# Mutating a minibinder against a Xanthomonadaceae protein

The target was a Xanthomonadaceae protein, or possibly one domain of it, from the whole genome shotgun sequence NODE_43.

Target sequence: MSKHNEALDPEFIQKQKQRLEELQAELQSSLDFRLEDEMEMQDTRTNQSHTSGSDAQNSAQQDNNRAVRAHDRMRLQAVRRALEKIEEGTYGQSEQSGDPIPRARLEAAPSALYTVAEEEVREREQDV

Starting minibinder: MDKEELLEAFRRVKRVVKIYYPAYMKWVNEFEAKAESDDEELRREGAALLKEILRDMKFNFGLPDFDYDKELEEVEELERRQ

Binding was never measured, and all structures and outcomes here are computational predictions.

## A23L/Y24E

A23L/Y24E changed binder helix 2, where A23 grazed target L23 and E26, and Y24 lay against target L23 and hydrogen-bonded to target R75. The variant was predicted to bind more tightly than the starting design and became the running best. Binder L23 packed against target L23, L27 and E26, while E24 formed a salt bridge with target R75. Fuller hydrophobic packing, charge pairing or both may have helped.

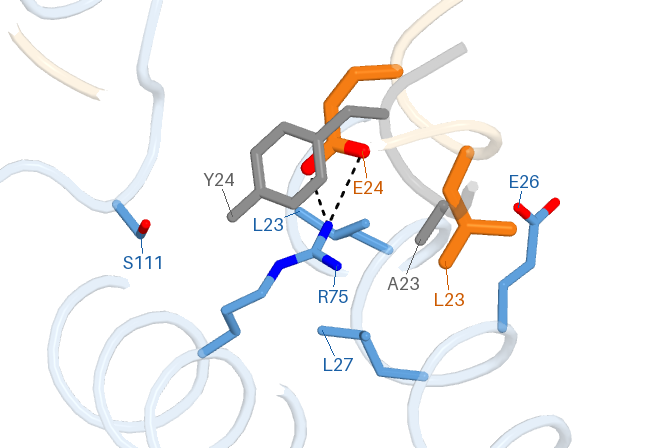
A23L/Y24E, with old side chains in gray, new ones in orange, and target L23, E26, L27 and R75 in blue. Only one of the repeated predictions is pictured each time, with dashes for its possible hydrogen bonds; a bond that most other predictions lack is treated as absent in the text.

## L23A/L49A

L23A/L49A shortened two binder leucines: L23, on target L23, E26 and L27, and helix 3's L49, on target A104 and E107. Predicted binding was sharply down against the running best. A23 retained only target E26, and A49 merely brushed target A108. Lost hydrophobic packing was the likely cause, though the two sites could not be separated.

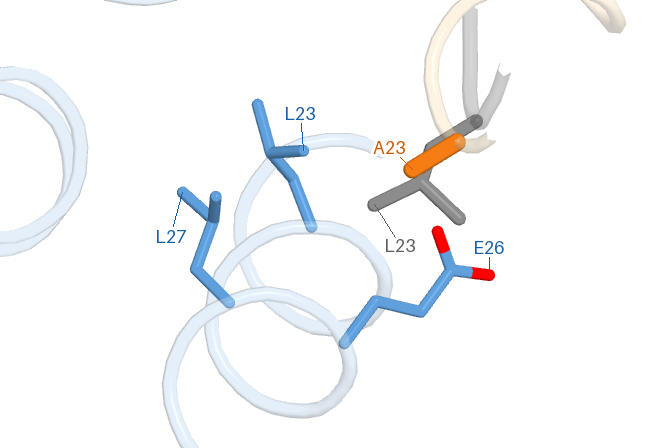
L23A beside target L23, E26 and L27.

## E24D/F59L

E24D/F59L altered binder E24, the partner of target R75, and F59 in helix 3, which covered target V116, E119, E120 and E123. Modelled binding strength shrank greatly from the running best. No reliable pose emerged, so contacts could not explain the loss.

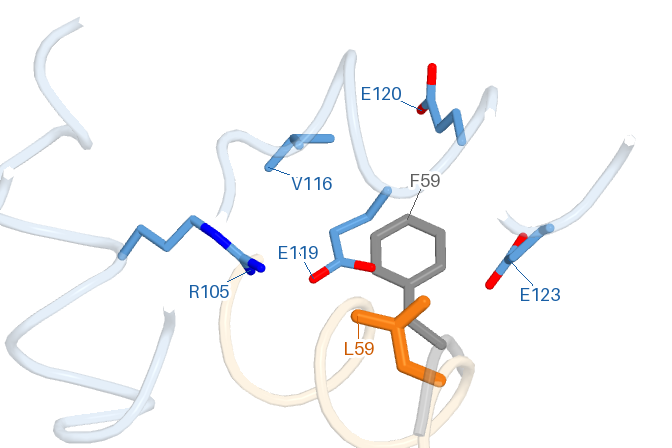
F59L near target V116, E119, E120 and E123.

## A48I/I53S

A48I/I53S fell in binder helix 3, where A48 had no stable target contact and I53 grazed target A108. The variant gave a predicted affinity gain and became the running best. I48 only brushed target A104, and S53 still grazed target A108, which left the gain largely unexplained.

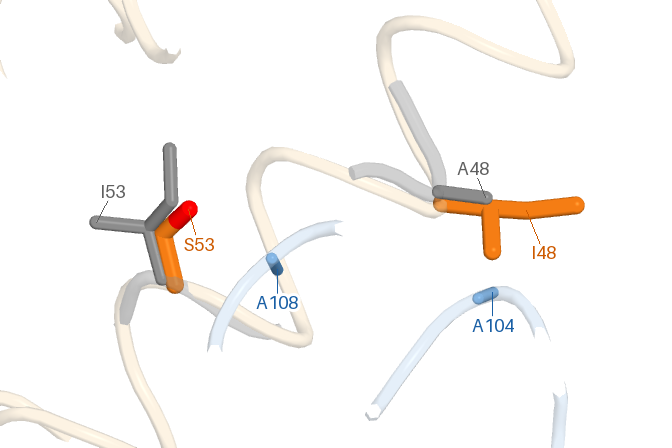
A48I/I53S beside target A104 and A108.

## F61M/G62P

F61M/G62P changed the binder loop after helix 3, where F61 rested on target H71 and R75 and G62 had no lasting contact. The variant was expected to bind more tightly than the running best and was carried forward. M61 kept target R75, while P62 took over target H71. Proline may also have stiffened the loop, but neither mutation was tested alone.

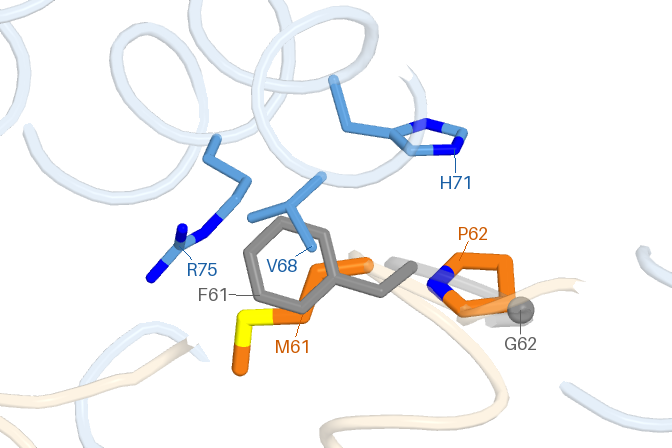
F61M/G62P near target V68, H71 and R75, with the old binder laid onto the new pose.

## E52Y/R55Y

E52Y/R55Y replaced two residues of binder helix 3: E52, against target A104 and R105, and R55, against target V116. Computed binding was flat, and the running best stayed. Both tyrosines kept those contacts and Y52 also reached target V116, while binder M61 lost target R75. This surface seemed to accept aromatic rings without net benefit.

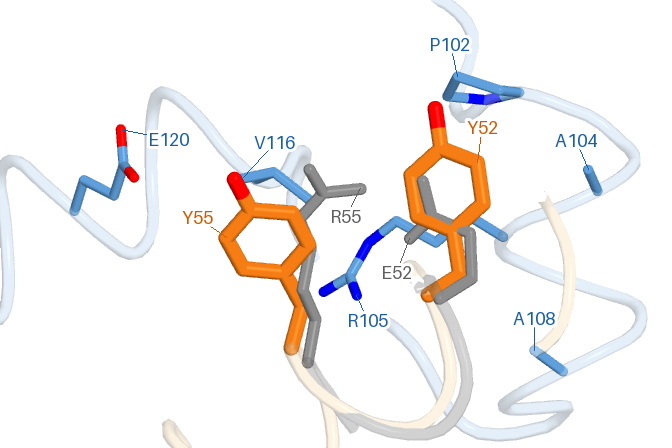
E52Y/R55Y beside target A104, R105 and V116.

## M25H/E52Y

M25H/E52Y changed binder M25, a helix 2 residue with no regular target partner, and again E52, on target A104 and R105. Predicted binding strength persisted at about the level of the running best, which was retained. H25 stayed off the target, Y52 again added target V116, and binder K58 lost its salt bridge to target E123. Position 52 apparently did not require a negative charge.

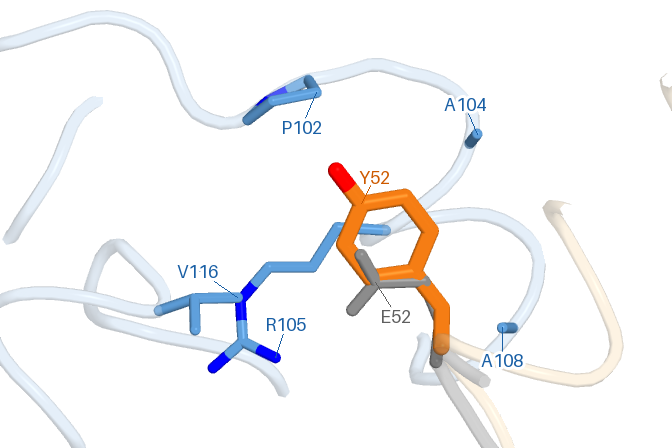
E52Y near target A104, R105 and V116.

## I19V/E45R

I19V/E45R altered binder I19 in helix 1, which had no stable target contact, and E45 in helix 3, close to the like-charged target E107. The result was predicted affinity parity, leaving the running best in place. R45 formed a salt bridge with target E107 and touched target A104, but approached target R103. One repulsion may have been traded for another.

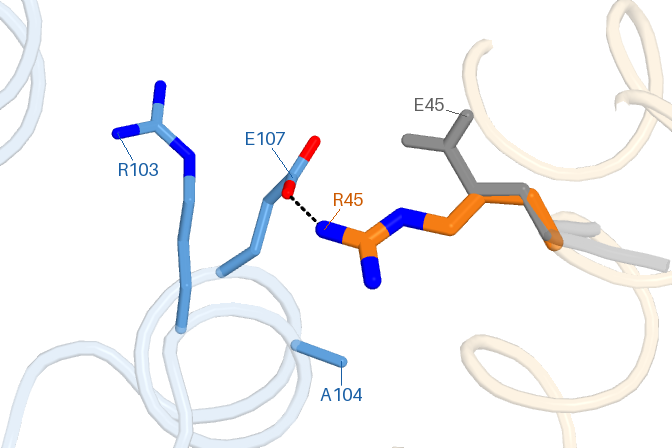
E45R beside target R103, A104 and E107.

## L49A/F59L

L49A/F59L trimmed binder L49, on target A104 and E107, and F59, on target V116, E119 and E120. The variant was predicted to bind far less tightly than the running best. A49 only skimmed target A108, and L59 target E119. New salt bridges, from binder K34 to target E107 and binder E52 to target R105, apparently could not replace the lost packing.

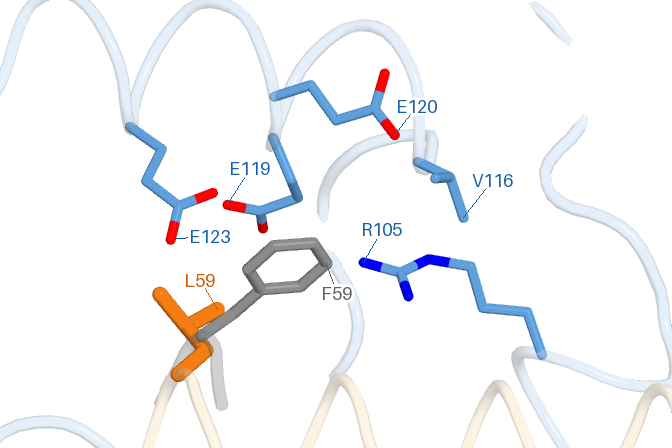
F59L with target V116, E119, E120 and E123.

## E52D/L63A

E52D/L63A shortened binder E52, against target A104 and R105, and loop residue L63, which had no lasting target contact. Modelled binding was steeply down against the running best. D52 kept the same partners and A63 gained none, so the contacts offered no explanation. Aspartate's weaker helix preference, or lost support within the binder from L63, might have mattered.

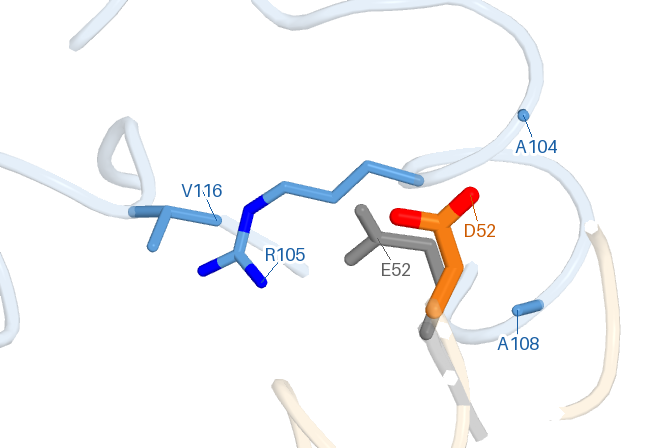
E52D beside target A104 and R105.

## E45Q/E52K

E45Q/E52K replaced two binder acids: E45, near target E107, and E52, on target A104 and R105. Computed binding strength fell far below the running best. The binder could not be placed reliably. Repulsion between the new lysine and target R105 would fit the tolerance of glutamate and tyrosine there, but remained conjecture.

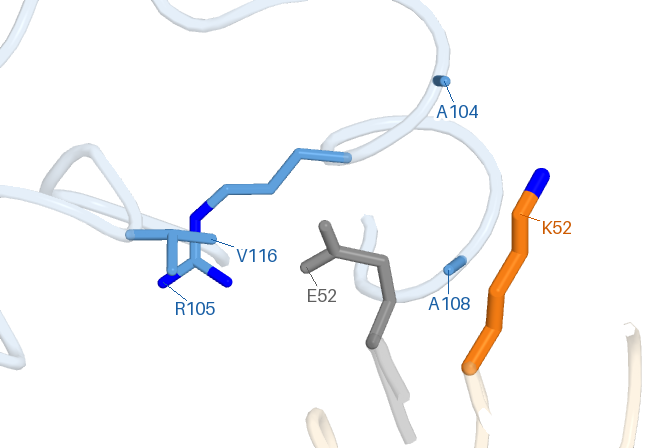
E52K near target A104 and R105.

## Y20H/F59N

Y20H/F59N changed binder Y20 in helix 1, without a regular target partner, and F59, on target V116, E119 and E120. The variant gave a large predicted affinity loss against the running best. N59 only brushed target H71, E119 and E123. Among other shifts, binder E30 lost its salt bridge to target R19. A small polar amide probably could not replace the ring's broad face.

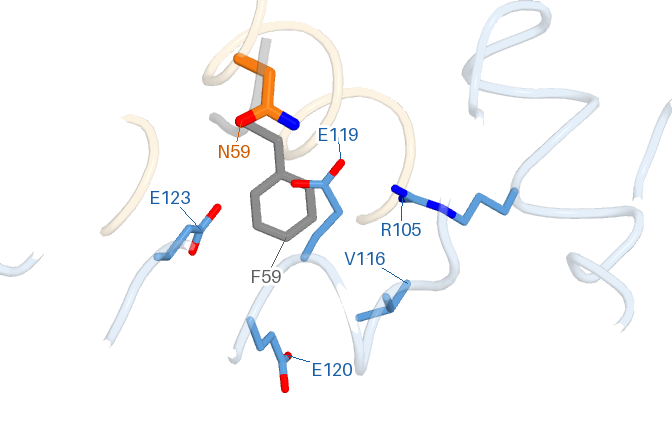
F59N beside target V116, E119, E120 and E123.

## W27R/N60D

W27R/N60D replaced binder W27 in helix 2, which lay across target R19, L23 and P110, and N60 in helix 3, which grazed target H71, R75 and E119. The variant was expected to bind less tightly than the running best. R27 lost target L23 and put positive charge beside target R19, while D60 hydrogen-bonded to target H71. Binder L23 also lost target L23, suggesting a weakened hydrophobic cluster.

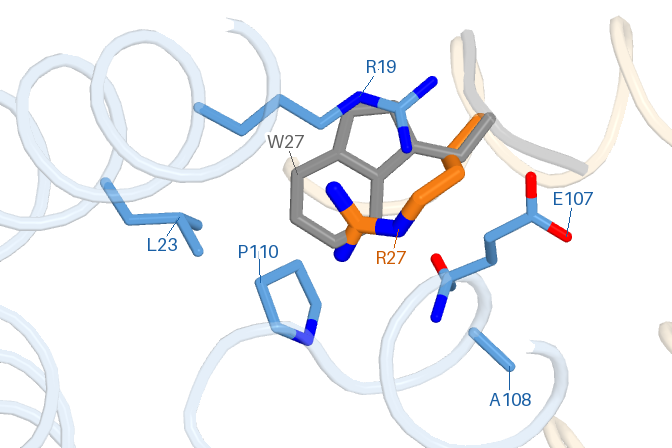
W27R beside target R19, L23 and P110.

## W27R/I48E

W27R/I48E put charges at binder W27, on target R19, L23 and P110, and I48, which brushed target A104. Predicted binding was down against the running best. R27 kept target P110 and hydrogen-bonded to the backbone of target A108, while E48 still skimmed target A104. Binder positions 23 and 27 again both lost target L23, suggesting that tryptophan held this patch together.

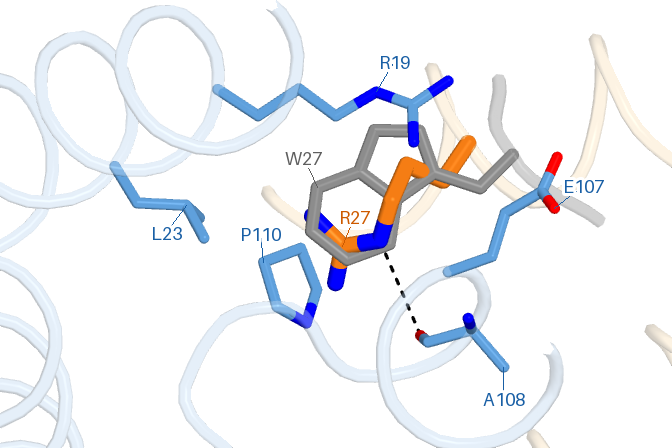
W27R near target R19, L23, A108 and P110.

## R55M/F59W

R55M/F59W changed binder R55, on target V116, and F59, on target V116, E119 and E120. Modelled binding strength held about level, and the running best stayed. Both residues preserved their packing, and W59 added a hydrogen bond to target E123. Either aromatic ring seemed able to cover the valine and the glutamates' carbon stems.

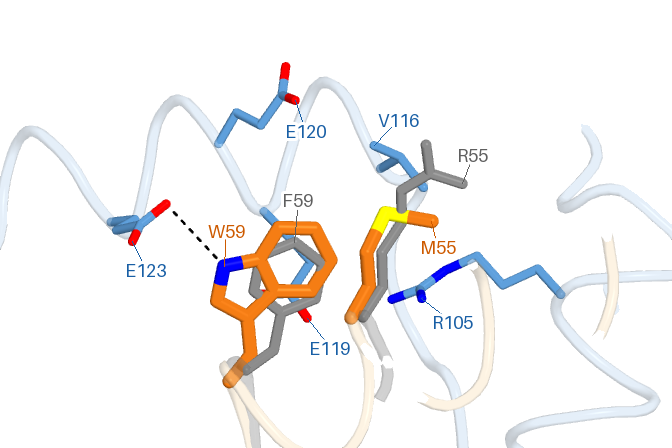
R55M/F59W beside target V116, E119, E120 and E123.

## L49N/P62Y

L49N/P62Y altered binder L49, against target A104 and E107, and P62, against target H71. The result was a predicted affinity loss relative to the running best. N49 exchanged its packing for a hydrogen bond to target E107. Y62 spread over target N64, A67, V68 and H71, hydrogen-bonding to N64. Losing leucine's nonpolar surface or proline's rigidity may have outweighed these additions.

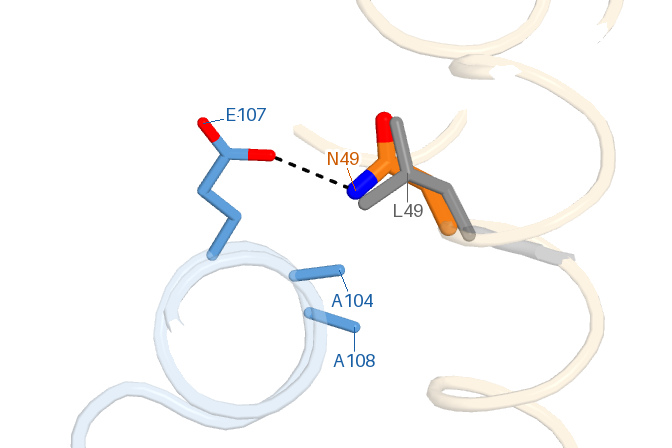
L49N beside target A104, E107 and A108.

## F59Q/P62R

F59Q/P62R replaced binder F59, on target V116, E119 and E120, and P62, on target H71. The variant was predicted to bind much less tightly than the running best. Q59 lay against target E119 and E123, while R62 left target H71 and only grazed target E123. Lost packing at either site could have contributed.

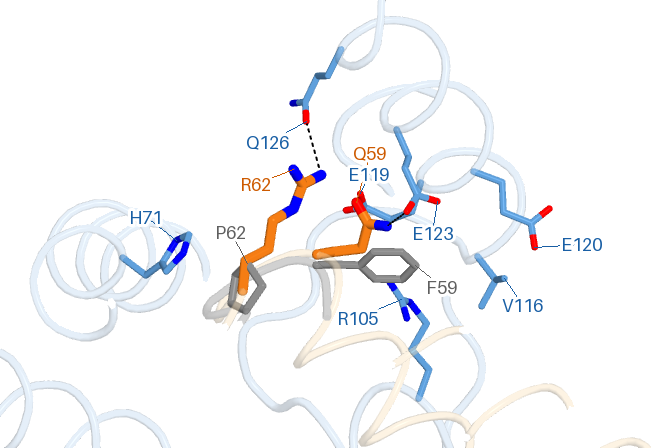
F59Q/P62R near target H71, V116, E119 and E123.

## The final design and what the predictions favored

The overall best carried A23L/Y24E/A48I/I53S/F61M/G62P. It had a confidently modelled interface and was predicted to bind far better than the start.

Final sequence: MDKEELLEAFRRVKRVVKIYYPLEMKWVNEFEAKAESDDEELRREGAILLKESLRDMKFNMPLPDFDYDKELEEVEELERRQ

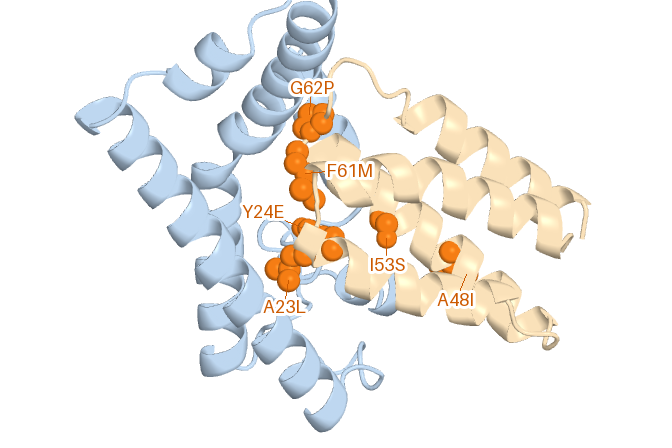
The final complex, with the target in pale blue, the binder in pale orange and side chains that differ from the start as orange spheres.

Because mutations came in pairs, preferences at single positions were inferred. On binder helix 2, the predictions favored leucine at 23 and tryptophan at 27 around target L23, with glutamate at 24 facing target R75. Binder E30 paired with target R19 and binder F31 packed against target E107 and A108, though neither was varied.

On binder helix 3, they favored leucine at 49 against target A104 and E107, and a large aromatic at 59 over target V116, E119 and E120. Binder position 52 accepted glutamate or tyrosine, and 45 and 55 tolerated changes of charge. Isoleucine at 48 with serine at 53 was preferred, as was methionine at 61 with proline at 62, the latter pair meeting target R75 and H71.

The predictions disfavored binder variants with alanine at 23, aspartate at 24, arginine at 27, small or polar residues at 49, aspartate or lysine at 52, or nonaromatic residues at 59. Extra salt bridges and hydrogen bonds did not rescue designs that gave up hydrophobic packing.